Sequence variants of a nanobody against serum response factor binding protein 1

The target is serum response factor binding protein 1: LGETQPAFIRRPPTVICYICGREYGTQSISIHEPQCLKKWHIENDQLPKHLRRPEPKKPEVVSIGAKGYYDLDALNESAWQSAQAQLVPCNICGRTFLPDRLIVHQRSCKPKTPK

The starting nanobody, numbered sequentially along its chain, is: EVKLVESGGGLVQPGGSLRLSCAASGRTSGIIDMGWYRQTPGKQRDLVAGIYPGDGTLYGDSVKGRFTISRDNTKNTVYLQMNSLKPEDTAVYYCAAFERLRGYLDQLDYWGQGTQVTVSS

All structures and binding outcomes described here are computed rather than measured.

Taken alone, the F98P variant is predicted to bind the target less tightly than the starting design, which serves as the template. F98, in CDR3, rests against target R95, whereas the proline variant cannot be placed on the target with confidence. Losing the aromatic ring or constraining the backbone could be responsible, but neither can be confirmed. F98 stays.

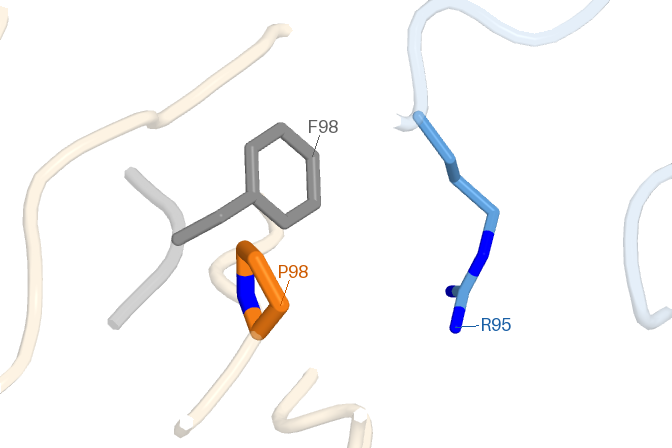
F98P is shown beside target R95, with the old side chain in gray, the new one in orange and the target in blue. Only one of the repeated predictions is pictured each time, with dashes for its possible hydrogen bonds; the description keeps to bonds found in a majority of the models.

Applied together, the CDR3 changes R100L and L101Q are predicted to be detrimental to binding. In the template, R100 lies against target W80 and L87 and hydrogen bonds to target T96, while L101 only grazes W80. The variant has no reliable modelled position, and the effects of its two changes cannot be separated. Neither is kept.

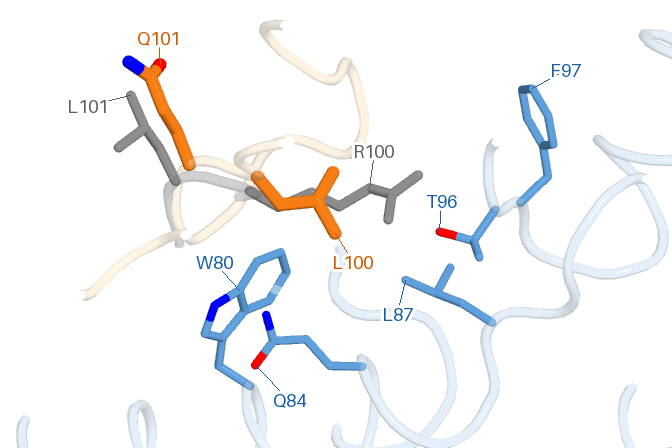
R100L and L101Q are shown with target W80, Q84, L87, T96 and F97.

For Y104D, the prediction amounts to a neutral change. Tyrosine and aspartate at this CDR3 position both make only marginal contact with target W80, so the ring appears to contribute little in this template. Y104 is retained.

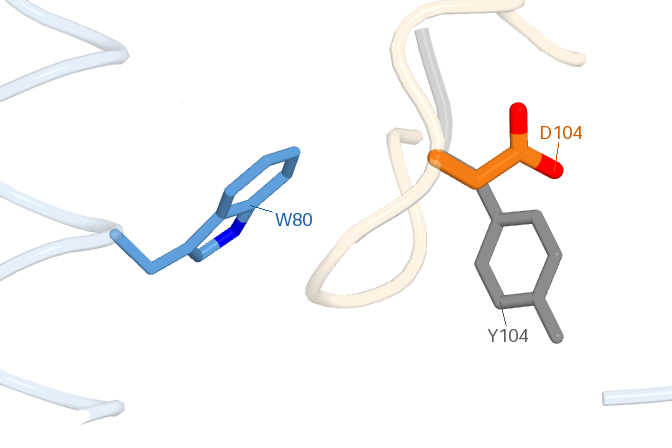
Y104D is shown near target W80.

Variant I32N is predicted to be affinity-enhancing and becomes the template. In CDR1, I32 sits against target Q84, which the polar asparagine hardly reaches. The contacts do not explain why this lighter touch is favored.

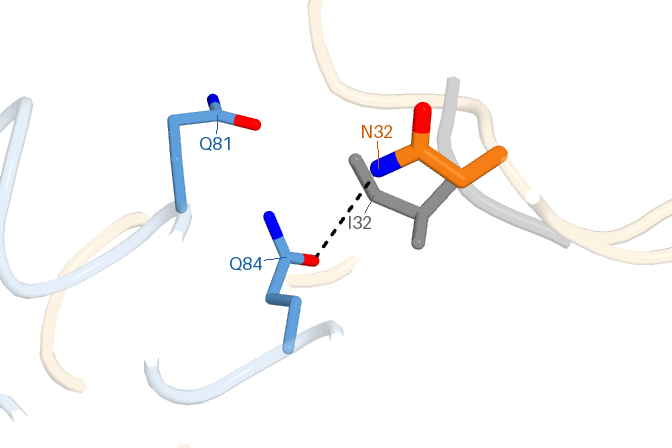
I32N is shown with target Q81 and Q84.

The D33N variant is expected to bind about as tightly as the template. D33, in CDR1, hydrogen bonds to target T96, while the uncharged asparagine bonds to the backbone of target G94, so one polar contact plausibly replaces another. Binder D109 also gains a salt bridge to target K112, and binder L47 and L105 lose some packing. D33 stays.

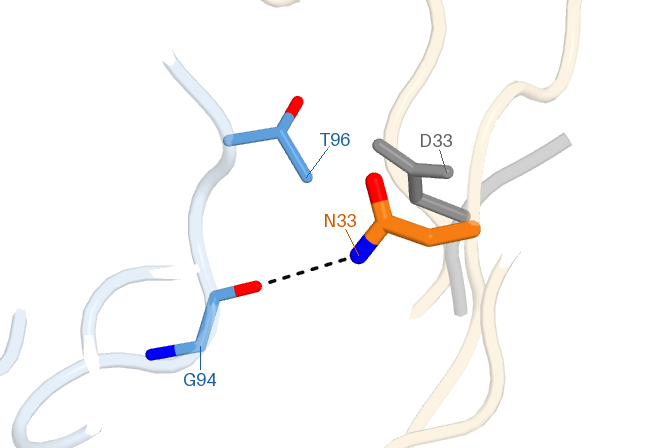
D33N is shown with target G94 and T96.

In this binder, L58T is predicted to be neutral for binding. The CDR2 leucine contacts target N91, whereas the smaller threonine contacts target P89. The binder's framework residue L47 takes up the contact with N91, which may compensate. The template is unchanged.

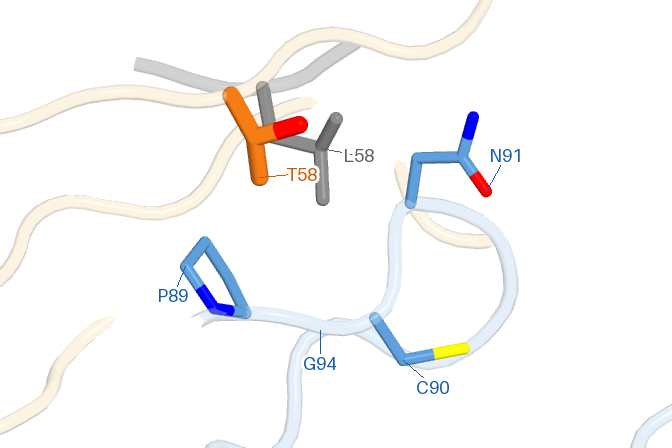
L58T is shown with target P89, C90, N91 and G94.

The computed result for Q107R is a setback. Q107, in CDR3, hydrogen bonds to target T96, but arginine instead lies against target R95, bringing two positive charges together. Binder F98 loses its contact with R95, and binder L105 its contact with target W80. Repulsion and disturbed packing are both likely costs, and Q107 is kept.

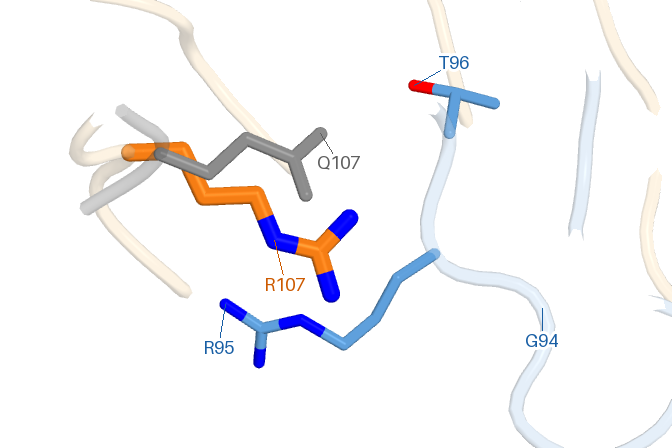
Q107R is shown with target G94, R95 and T96.

Variant R102N is modelled as affinity-lowering. The CDR3 arginine runs along target I16, N76, E77 and W80, forms salt bridges with D73 and E77, and hydrogen bonds to the D73 backbone. Asparagine merely brushes target I16, E23 and W80, probably because it lacks the length and charge to engage this acidic helix. R102 remains.

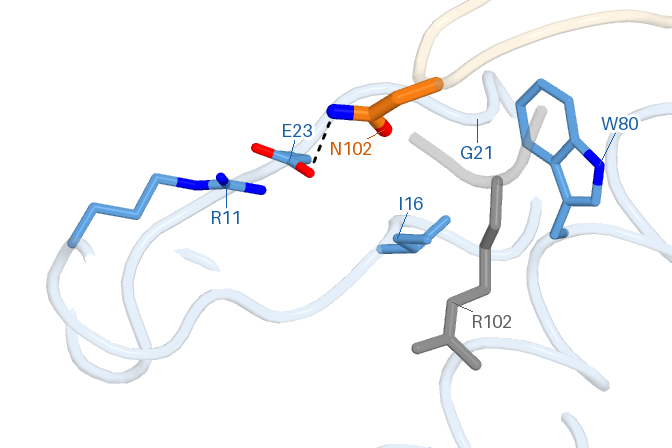
R102N is shown with target R11, I16, G21, E23 and W80, with the old binder superimposed on the new pose.

On its own, G56L is predicted to make the binder hold the target more tightly, and it is carried forward. The CDR2 glycine has no stable contact, whereas leucine meets target L51, R53 and P89. Nearby, binder P53 gains a backbone hydrogen bond to target R53 and contact with target A85. The leucine seems to cover an unused, largely nonpolar patch and to settle the loop beside it.

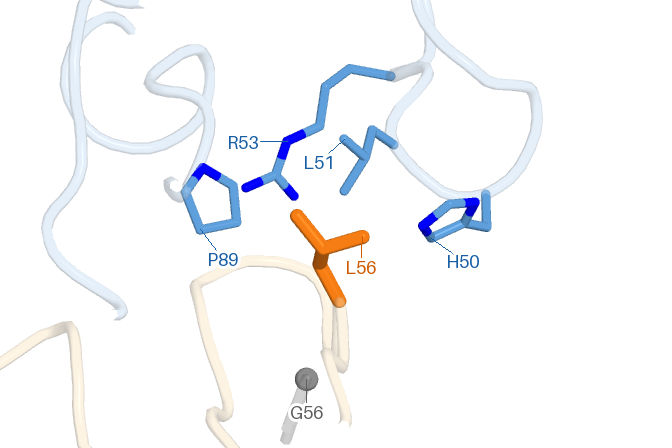
G56L is shown with target H50, L51, R53 and P89.

Applied to the new template, L56N is predicted to be detrimental to binding. Asparagine gives up the leucine's contacts with target L51 and P89 and only skims target R53, and the backbone hydrogen bond from binder P53 disappears. As the two side chains are similar in size, nonpolar character appears to matter here. L56 stays.

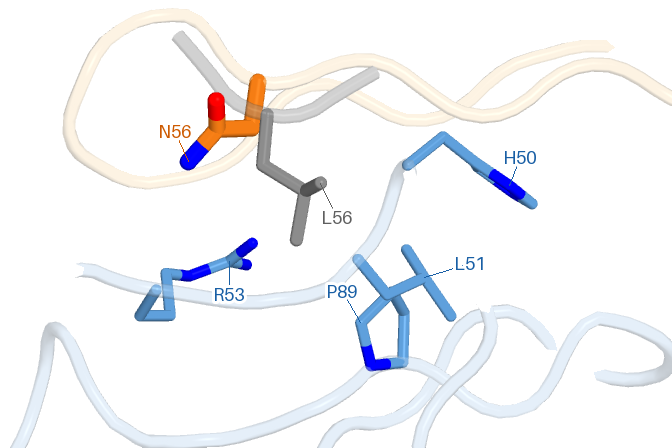
L56N is shown with target H50, L51, R53 and P89.

Y104L is, by prediction, a neutral change and is not adopted. The tyrosine scarcely touches target W80, and leucine has no persistent contact. Binder R102 loses its bonds to target D73 and its packing against target E77, which suggests that this part of its network is dispensable.

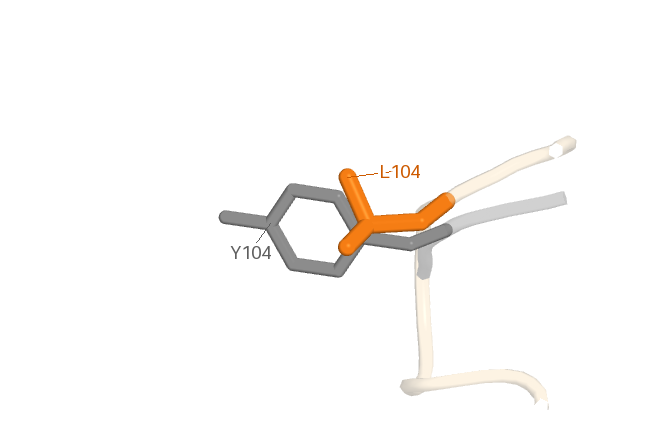
Y104L is shown with no target residue close enough to be drawn.

Variant N32L is expected to be affinity-preserving. N32 lightly touches target Q81 and Q84, and leucine restores closer packing against Q84 without benefit. Since nonpolar leucine does about as well as asparagine, polarity alone is unlikely to explain the earlier gain over isoleucine. The template keeps N32.

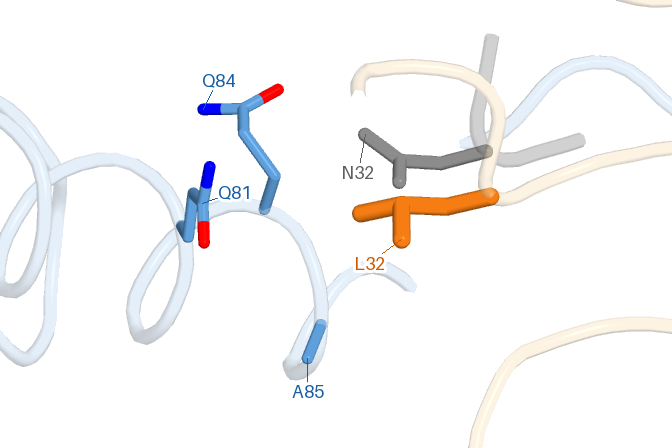
N32L is shown with target Q81, Q84 and A85.

Taken alone, the F98Y variant may well match the template in predicted binding. Both aromatic rings lie against target R95, so the added hydroxyl seems to be tolerated without being useful. Binder L105 also gains contact with target R22. F98 is retained.

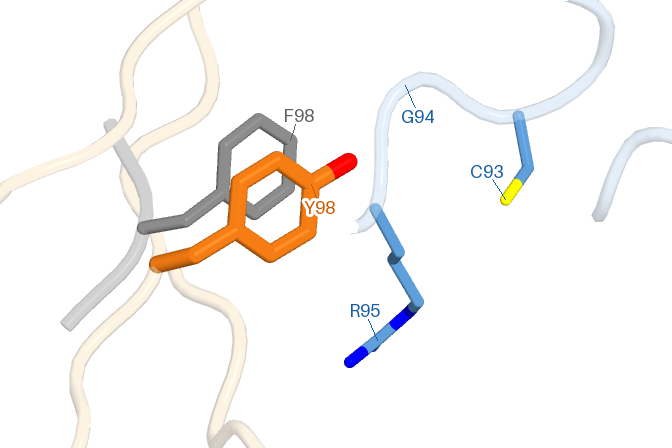
F98Y is shown with target C93, G94 and R95.

In this binder, L56W is predicted to weaken binding. Tryptophan keeps the leucine's contacts with target L51 and R53 but loses target P89, while binder P53 loses its hydrogen bond to target R53 and its contact with target A85. The large ring probably fits the patch poorly, and new packing by binder Q44 and L105 does not make up the difference. L56 again stays.

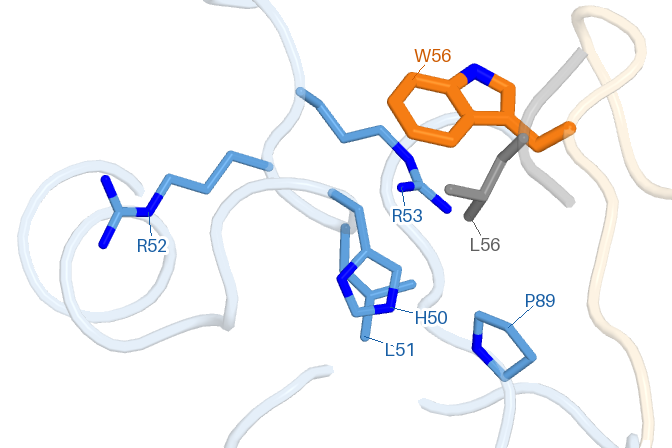
L56W is shown with target H50, L51, R52, R53 and P89.

The prediction for G103R is a neutral change. The CDR3 glycine only grazes target W80, while arginine forms a salt bridge with target E23 but approaches the positive target R11. Attraction and repulsion may cancel. Binder R100 also gains a hydrogen bond to target Q84, and binder R102 again releases target D73. The change is not kept.

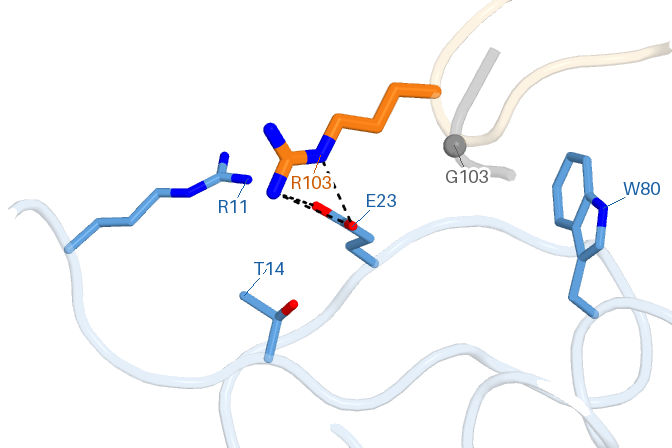
G103R is shown with target R11, T14, E23 and W80.

The variant combining P53S and R100I is predicted to be affinity-enhancing, and both changes enter the template. In CDR2, serine preserves the proline's backbone hydrogen bond to target R53 and its contact with target A85. In CDR3, isoleucine keeps target W80 but gives up the arginine's contact with target L87 and its hydrogen bonds to target T96.

Binder Y104 now lies against target C20 and G21 and hydrogen bonds to the C20 backbone, while binder R102 loses its bonds to target D73 and its packing against target E77. A rearranged CDR3 that brings Y104 into use could explain the gain, although neither change can be credited alone.

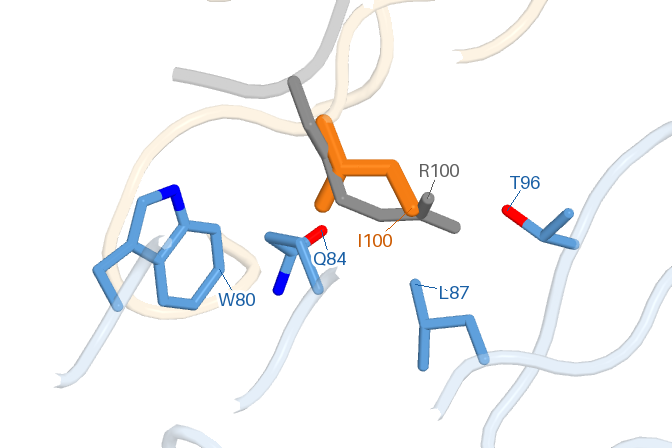
R100I is shown with target W80, Q84, L87 and T96.

The G30E variant is predicted to bind less tightly than the template. The CDR1 glycine makes no lasting contact, and glutamate brings a negative charge close to target E77. Repulsion, or the loss of glycine's flexibility, may outweigh the new packing of binder I100 and Y104 against target L87 and of Y104 against target L98. G30 remains.

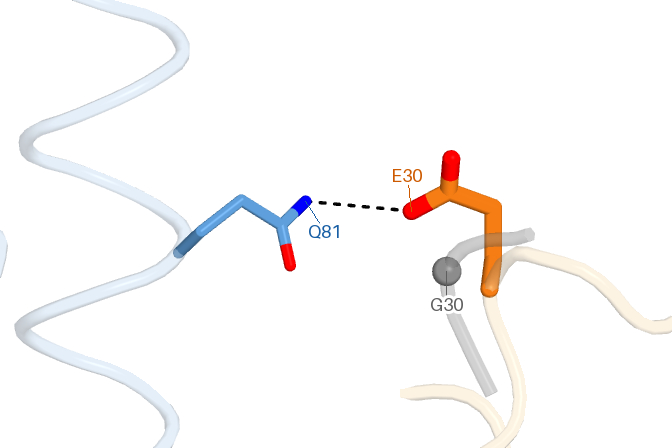
G30E is shown near target Q81.

Applied to this binder, D109G is predicted to be detrimental to binding. The CDR3 aspartate forms a salt bridge with target R95, and glycine offers no stable contact in its place. Binder I100 and Q107 gain packing against target L87 and R95, respectively, but this apparently cannot replace the charge pair. D109 is kept.

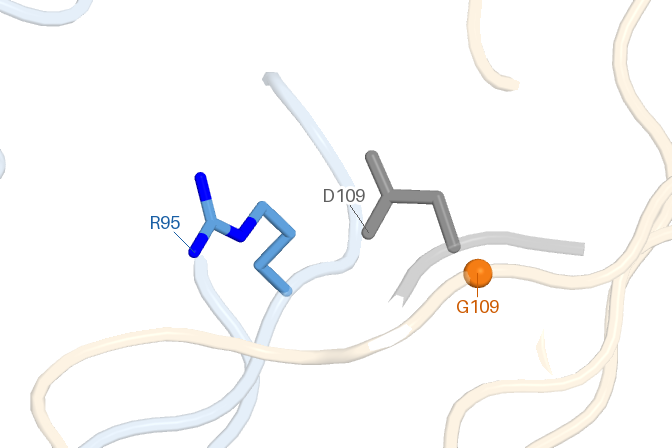
D109G is shown beside target R95.

For D33L together with L56M, the computed result is a large setback. Leucine at position 33 trades the hydrogen bond to target T96 for contact with target G94. Methionine at position 56 loses target L51 and R53 and hardly reaches P89, and binder S53 lets go of target R53 and A85. Despite new contacts from binder N32, G103 and Q107, the modelled hold of CDR2 seems to loosen. The blame cannot be divided between the changes, and neither is adopted.

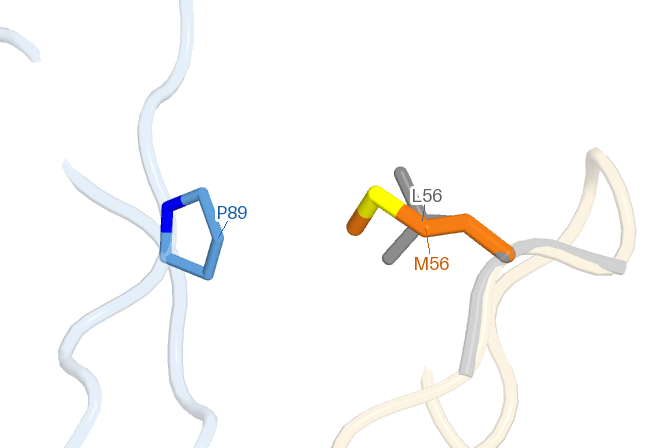
L56M is shown near target P89, with the old binder superimposed on the new pose.

The best design overall carries I32N, P53S, G56L and R100I. Its interface is modelled with confidence, and it is predicted to bind far better than the starting nanobody. Its sequence is: EVKLVESGGGLVQPGGSLRLSCAASGRTSGINDMGWYRQTPGKQRDLVAGIYSGDLTLYGDSVKGRFTISRDNTKNTVYLQMNSLKPEDTAVYYCAAFEILRGYLDQLDYWGQGTQVTVSS

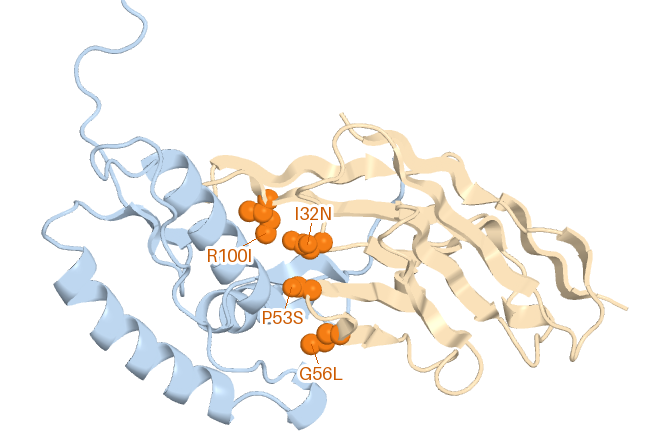
The final complex is shown with the target in pale blue, the binder in pale orange and the side chains that differ from the start as orange spheres.

The predictions favor a binder that grips the target stretch from P89 to T96. Binder Y37 and Y52 hydrogen bond to its backbone and L47 and L58 add packing, although of these only position 58 is varied. Target R95 is best met by an aromatic ring at binder position 98 and an aspartate at 109, while position 33 accepts a small hydrogen-bonding residue, aspartate or asparagine. At binder position 56, the medium-sized, nonpolar leucine covers target L51, R53 and P89 better than glycine, asparagine or tryptophan. Binder position 102 favors a long, positive arginine reaching target E77 and W80. S53 and I100 are favored as a pair, with Y104 then engaging target C20 and G21, and position 32 does well with asparagine or leucine.

The predictions disfavor like charges across the interface, as with binder R107 beside target R95 or binder E30 near target E77. They also argue against proline at binder position 98, against removing the charged side chains at 102 and 109, and against the pairs R100L with L101Q and, most strongly, D33L with L56M.